# A two-helix interface on a bacterial hemoglobin

One methionine stood out at the binding site: it was reached by both of the binder's contacting helices, with a cluster of nonpolar side chains gathered around it. It belonged to the target, a bacterial hemoglobin from Hyphomicrobiales, and the binder was a 68-residue minibinder. All structures and outcomes here were computed predictions, not measurements.

Target sequence: MTPEEIRLVQDSFREIQPSVGVVANVFYAHLFSMTPALRPLFPHDMSGQKIKLMKMIEAAVDNLHHFDLMRPTIRSLGARHVGYGVRDEHYDLVGAALLHTVAAALGDGWTTDIEDAWLEVYGRVAGEMKDAAAATA

Starting binder: SSSSALKEAKGILNVLRAPFEGLAESMEVIVKEAEKKGDPEAEKLKKQKEEVQEIFKEMEKEFEKALQ

The predicted pose of the binder on its target:
């Protein structure tokens, strides 16, 4: 992923921050629609969890230019996730929910360049986890 | 809900957990490198690290419970 792709992801995510509560609702609604069995694993009142998840995603996005420093940890997580039953398709589902959410929040601001940047950045991070998982088998 | 559907849901939950656990761990390295270089943003990064690690602590119990 290039510095320009990272900047597009960081700038577009920063643009949706004023609406973070609504953004979190869209993310979880989409995710639960795709995977109904997930909803009971969450508390009935999710108001606190929604904000914390979005804050963590924000912090991850803010630090994307430190990717090389994060890469060993990302790979370690990918390897650990094999034992937790994580499959490649699970990363794809979460990525789809995330892109859907950012696209919905940006509306007309969702351009081909921003979409390509999000796909590349998420794919690179998930790809490191998938590659480490495959090497651990 | 079937055992298979629950297993798939737990896989997805672990992916959602990744930014919490991964960033809490990664920020130690990021802050250390910023301090080593004398990066003017080192204090901002250290504050972000503390915030991220506190959030992970709060959420860790919920993830553990949900994944059992």
């Amino acid at each position: 992923m290039t510095p320009e792709e990272i900047r597009l992801v960081q700038d577009s995510f920063r643009e949706i921050q004023p609406s973070v509560g609504v953004v979190a609702n869209v993310f979880y609604a989409h995710l639960f629609s795709m995977t109904p069995a997930l909803r009971p694993l969450f508390p009935h009142d999710m108001s606190g969890q929604k904000i914390k998840l979005m804050k963590m995603i924000e912090a991850a996005v803010d630090n994307l230019h430190h990717f090389d420093l994060m890469r060993p940890t990302i790979r370690s997580l990918g390897a650990r996730h094999v034992g937790y039953g994580v499959r490649d398709e699970h990363y794809d589902l979460v990525g789809a929910a995330l892109l859907h959410t950012v696209a919905a929040a940006l509306g007309d601001g969702w351009t081909t360049d921003i979409e390509d940047a999000w796909l590349e950045v998420y794919g690179r991070v998930a790809g490191e986890m998938k590659d480490a998982a495959a090497a651990t088998a | 809900s079937s055992s298979s559907a629950l297993k798939e849901a737990k896989g997805i939950l672990n992916v959602l957990r990744a930014p919490f656990e991964g960033l809490a761990e990664s920020m130690e390295v990021i802050v250390k490198e910023a301090e080593k270089k004398g990066d003017p943003e080192a204090e901002k990064l250290k504050k972000q690290k503390e915030e991220v690690q506190e959030i992970f602590k709060e959420m860790e119990k919920e993830f553990e419970k949900a994944l059992q």

That methionine was target M56. The binder's first helix supplied most of the interface, running from target L41 and H90, past M56 and R80, to L69. Its second helix lay alongside, over target K52, M56 and N63.

## The first helix and the target's arginines

The first mutant combined L6V and I12V. Binder L6 had rested on target L41, and binder I12 on target T35, H90 and L93. Placed in the starting design, the pair left predicted binding where it was. V6 only grazed target A37, while V12 settled against target L31 and H90. Both sites apparently tolerated a smaller nonpolar side chain, but the start remained the running best.

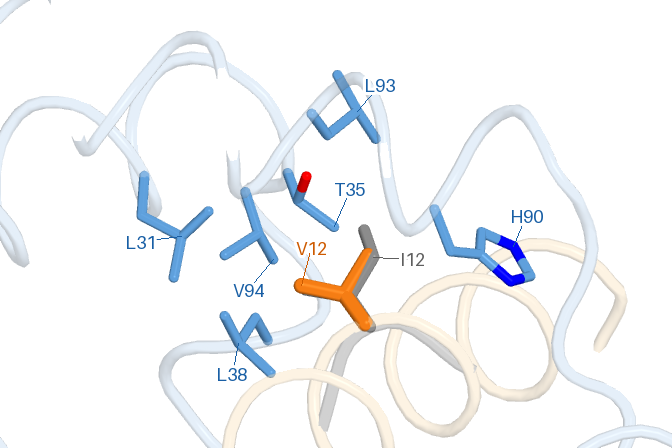
Binder I12V among target L31, T35, H90 and L93, with the old side chain gray, the new one orange and target residues blue. Each close-up shows one of several predicted models, with close polar atoms joined by dashes; only those that persist from model to model count as bonds in the text.

E8Q and E25Q turned two acids into amides. Binder E8 had formed a salt bridge with target R87 and a hydrogen bond to H90, while binder E25 had paired with target R80 and leaned on T73. The mutant was expected to weaken binding and was dropped. Q8 just brushed target H90 and L93, and Q25 kept only T73. Losing charge opposite the arginines was the likely cost, though neither swap could be singled out.

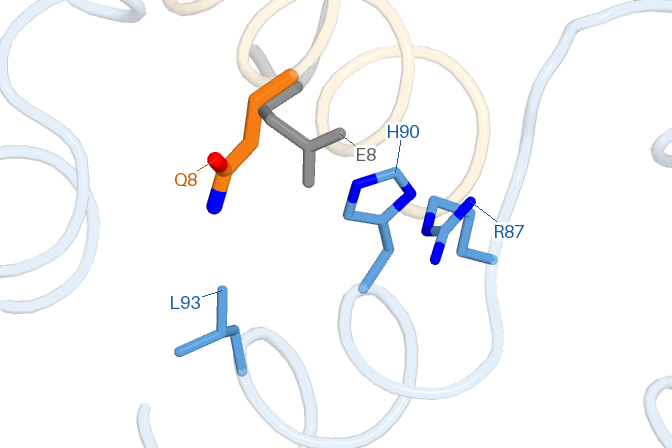
Binder E8Q beside target R87, H90 and L93.

Next came E21D with V29I. Binder E21 had lain against target L77 and formed its own salt bridge with R80, and binder V29 had touched target L69. The likely effect was that binding got neither stronger nor weaker, so neither swap was kept. The shorter D21 lost the bridge and scarcely reached L77, while I29 stayed on L69. Binder E25 still paired with R80, which may have made this bridge dispensable.

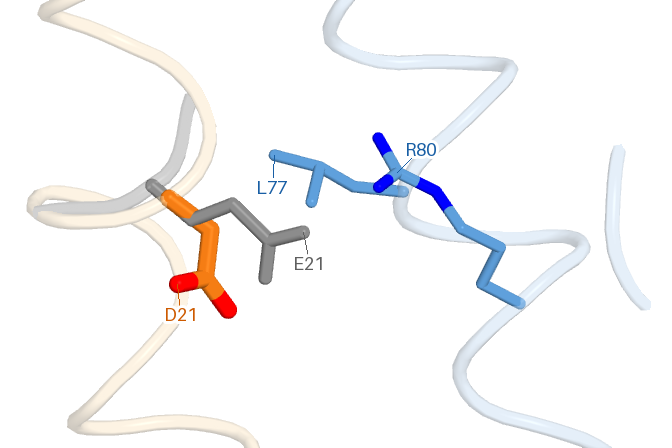
Binder E21D with target L77 and R80.

## The nonpolar and aromatic patches

L13I moved the branch point of a binder side chain that had sat against target L41 and F42. According to the structural model, it left binding unaffected, and leucine stayed. I13 held both contacts and also reached target L38, suggesting that this greasy patch accepted either isomer.

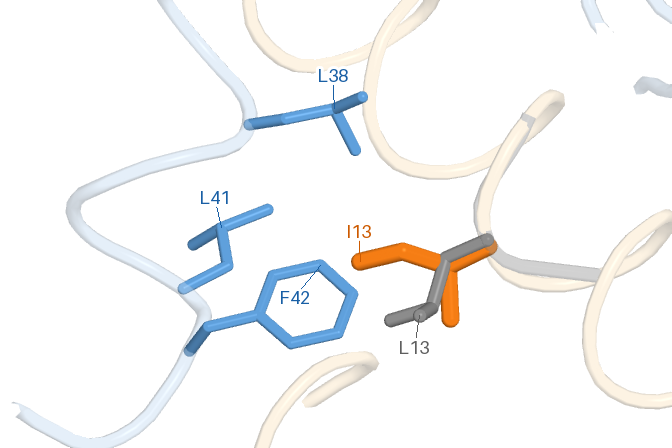
Binder L13I against target L38, L41 and F42.

N14Y and I55T changed one residue in each helix. Binder N14 had touched target Y84 and V86, and binder I55 had lain across target K52, K55 and M56. The pair was evaluated for its effect on binding, and the computed call was favorable, making it the running best. Y14 kept the same partners, T55 kept K52 and M56, and binder L13 picked up target L38. An aromatic ring plausibly covered Y84 and V86 better than a small amide, and threonine may have suited the lysine-lined edge, but the two contributions were not separated.

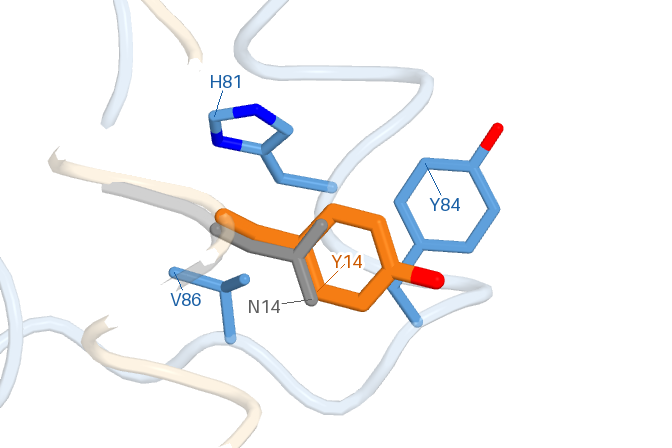
Binder N14Y near target H81, Y84 and V86.

## Around target A59 and N63

I30V trimmed a binder residue that had contacted target N63, H66, L69 and M70. The predicted outcome for engagement of the target was no change, and isoleucine was retained. V30 held only H66, but binder S26 now met target T73 and binder M27 met target N63, perhaps making up the difference.

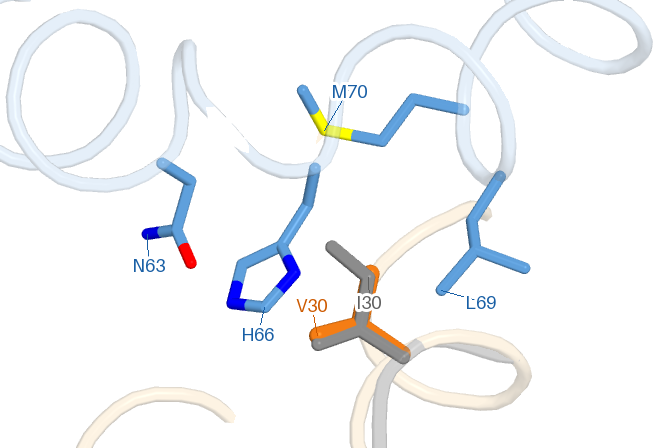
Binder I30V with target N63, H66, L69 and M70.

L23Q put a polar group where the binder's leucine had nestled against target M56, A59 and A60. In the running best, it left modelled binding where it was, and it was not adopted. Q23 preserved those contacts and hydrogen-bonded to target N63, while binder Q48 lost its bond to that residue. This looked like an even trade by a side chain slim enough to fit.

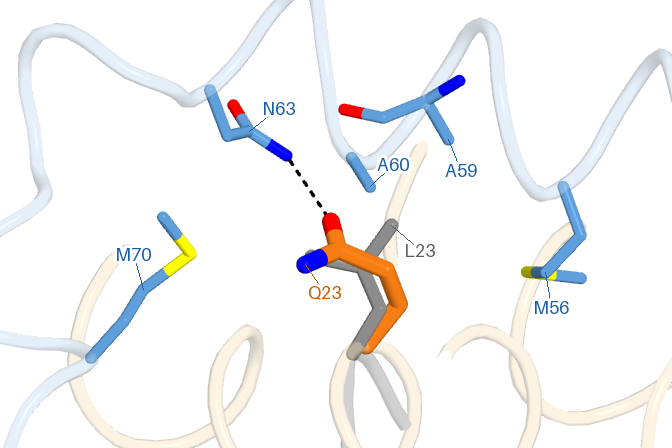
Binder L23Q facing target M56, A59, A60 and N63.

Q48P replaced the second-helix glutamine that had hydrogen-bonded to target N63. It was expected to weaken binding and was set aside. P48 made no lasting contact with the target, and distant packing shifted, with binder L16 leaving target L31 and V94. Proline lacks both the side-chain amide and the backbone NH that a helix uses, so a disturbed helix may have mattered as well as the missing bond.

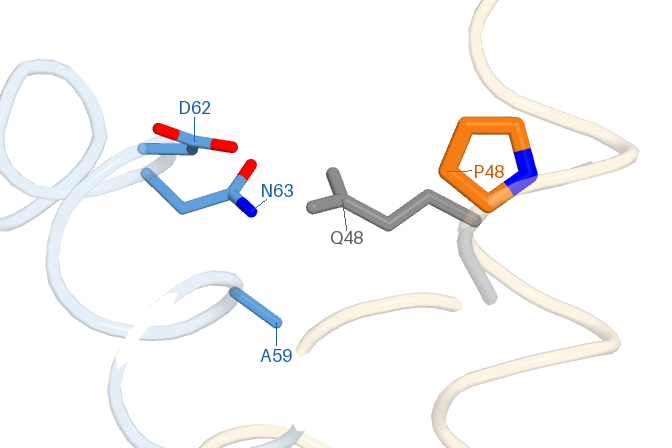
Binder Q48P opposite target A59, D62 and N63.

L6W and L23W enlarged two binder leucines, the first on target L41 and the second on target M56, A59 and A60. The likely effect was that binding got much weaker, and the running best stood. W6 stayed on L41, and W23 spread onto target N63 and M70. Meanwhile binder I30 lost target N63 and L69, and binder L13 lost L41. Either ring may have crowded its neighbors off the surface.

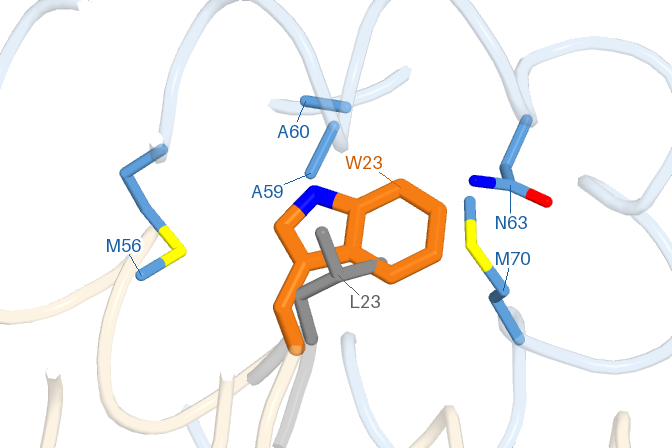
Binder L23W among target M56, A59, A60, N63 and M70.

L23W was then paired with Y14F. Binder Y14 had lain on target Y84 and V86, and L23 again started on target M56, A59 and A60. According to the structural model, this mutant sharply decreased binding, and it was discarded. F14 kept the tyrosine's partners, whereas W23 touched target A59, N63 and M70 but lost M56 and A60. Binder I30 again lost N63. Excess bulk at position 23 was the simplest explanation for both mutants, although L23W was never tested alone.

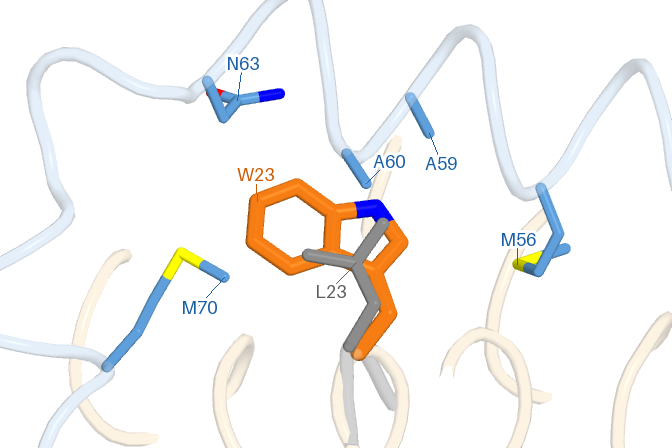
Binder L23W with target M56, A59, A60, N63 and M70.

## Target F42 and K52

L13Q placed an amide where the binder's leucine had contacted target L38, L41 and F42. Evaluated for binding, it drew a strongly unfavorable prediction and was not kept. Q13 merely skimmed L38 and L41, and contacts loosened as far away as binder V29 and I30. Since isoleucine had been tolerated here, the patch probably needed nonpolar character more than an exact shape. Its side chains offered an amide nothing to replace lost water.

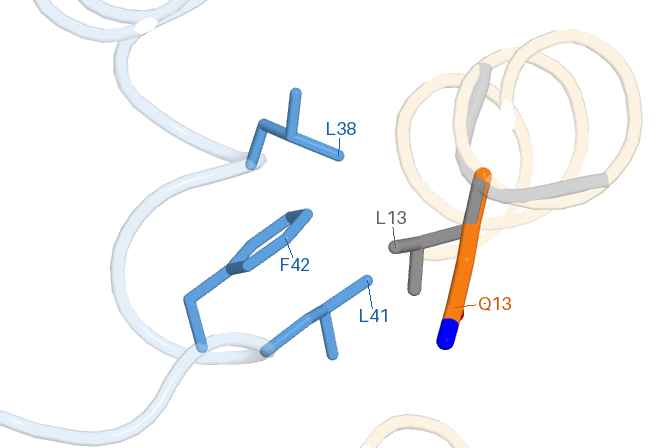
Binder L13Q beside target L38, L41 and F42.

E58D shortened a second-helix acid that had formed a salt bridge with target K52. The computed outcome for engagement of the target was no change, so glutamate stayed. D58 hardly reached the lysine. The bridge presumably contributed little, as is common for ion pairs that compete with water.

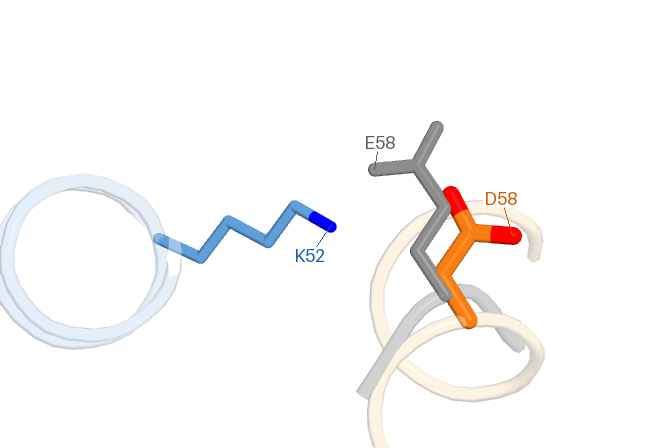
Binder E58D and target K52.

## From target M129 to H90

P19L replaced a proline within the binder's first helix that had made only glancing contact with target M56. Placed in the running best, it shifted predicted binding favorably and was carried forward. L19 reached target M129, binder A18 gained target H81 and M129, and binder Y14 also met H81, although some contacts elsewhere slipped. Leucine offered more nonpolar reach and restored a backbone NH, so better filling and a more regular helix could both have helped.

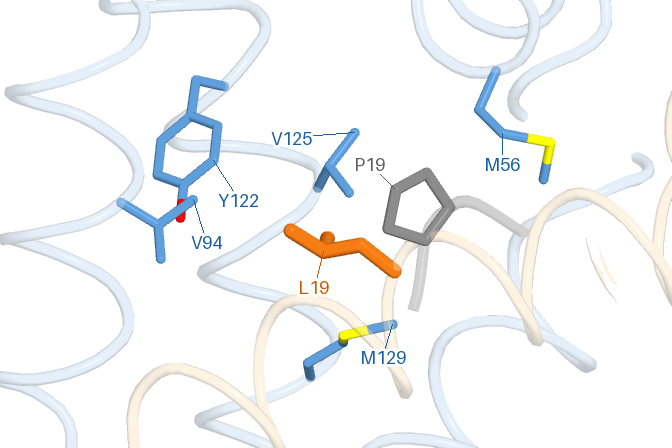
Binder P19L among target M56, V94, Y122, V125 and M129.

I12V and V15A shrank neighbors on one face of that helix. Binder I12 had by now been touching target L31, L38, H90, L93 and V94, and binder V15 had met target H90, Y91 and V94. The mutant was expected to leave binding as it was, and it was not adopted. V12 kept L31 and H90, and A15 kept H90 and Y91. Binder A18 and L19 also came against Y91, possibly offsetting the lost volume.

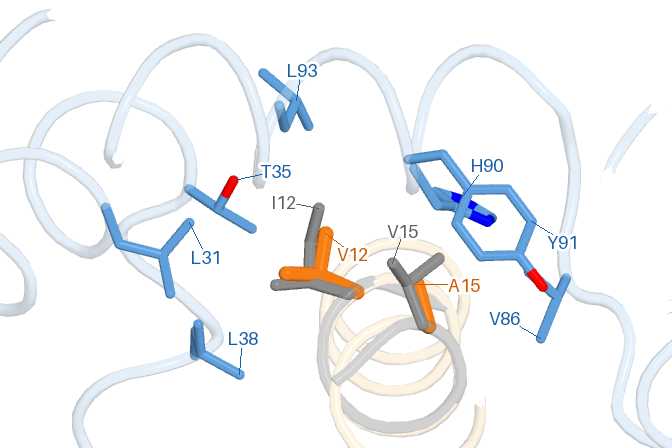
Binder I12V and V15A with target L31, L38, H90, Y91 and L93.

E8K came with G22P. Binder E8 had held its salt bridge to target R87 and its hydrogen bond to H90, while binder G22 had lightly touched target T73 and L77. The likely effect was that binding got weaker, and both swaps were dropped. K8 left its partners for target T35. P22 pressed against target T73, I74 and L77, but binder A18 lost target H81 and binder L19 lost target M129. A positive charge near R87, a proline within the helix, or both could have been responsible.

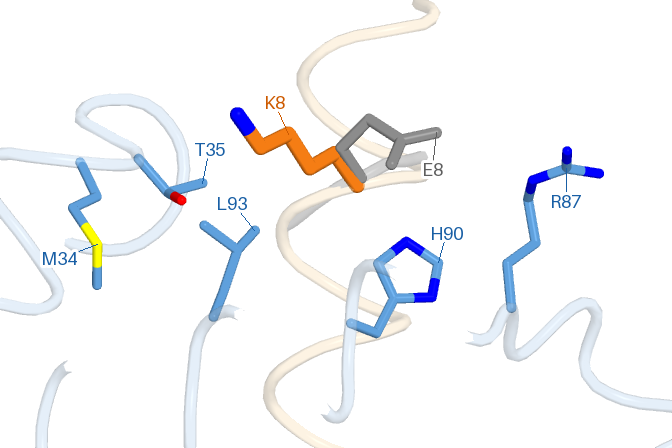
Binder E8K near target T35, R87 and H90.

I12V was also tried alone, starting from the isoleucine's contacts with target L31, L38, H90, L93 and V94. The predicted outcome for engagement of the target was no change, and the running best stood. V12 retained L31 and L93, and binder E51 gained a salt bridge to target K55. As the paired mutants had suggested, isoleucine's extra carbon seemed unnecessary.

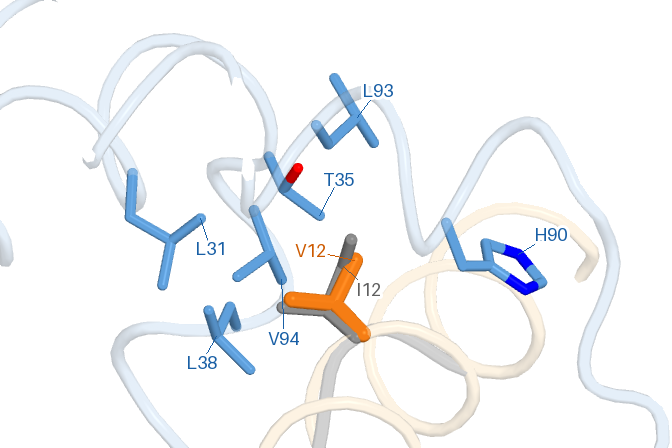
Binder I12V among target L31, L38, H90, L93 and V94.

## The whole interface

The best design overall carried N14Y, P19L and I55T. It was predicted to bind better than the start, and its interface was modelled with confidence.

Final binder: SSSSALKEAKGILYVLRALFEGLAESMEVIVKEAEKKGDPEAEKLKKQKEEVQETFKEMEKEFEKALQ

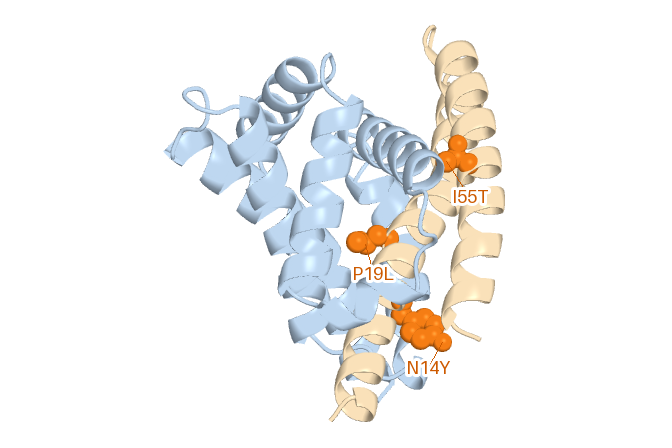
The final complex, with the target pale blue, the binder pale orange and the side chains changed by N14Y, P19L and I55T as orange spheres.

The predictions favored a first helix with a face of moderately sized nonpolar side chains. The clearest preferences were leucine or isoleucine at binder position 13, against target L38, L41 and F42, and leucine over proline at 19, toward target M129. Tyrosine at 14, beside target H81, Y84 and V86, was favored jointly with threonine at 55. Binder position 23 accepted leucine or glutamine against target M56, A59 and A60. Binder L16 and F20 also lay in this face but were never varied.

Among polar contacts, the predictions supported keeping binder E8 and E25 opposite target R87 and R80, though only from paired swaps, and binder Q48 near target N63. Shorter side chains were tolerated at binder positions 6, 12, 15, 21, 30 and 58. The choices to avoid were glutamine at 13, proline at 19 or 48 and, most likely, anything as bulky as tryptophan at 23.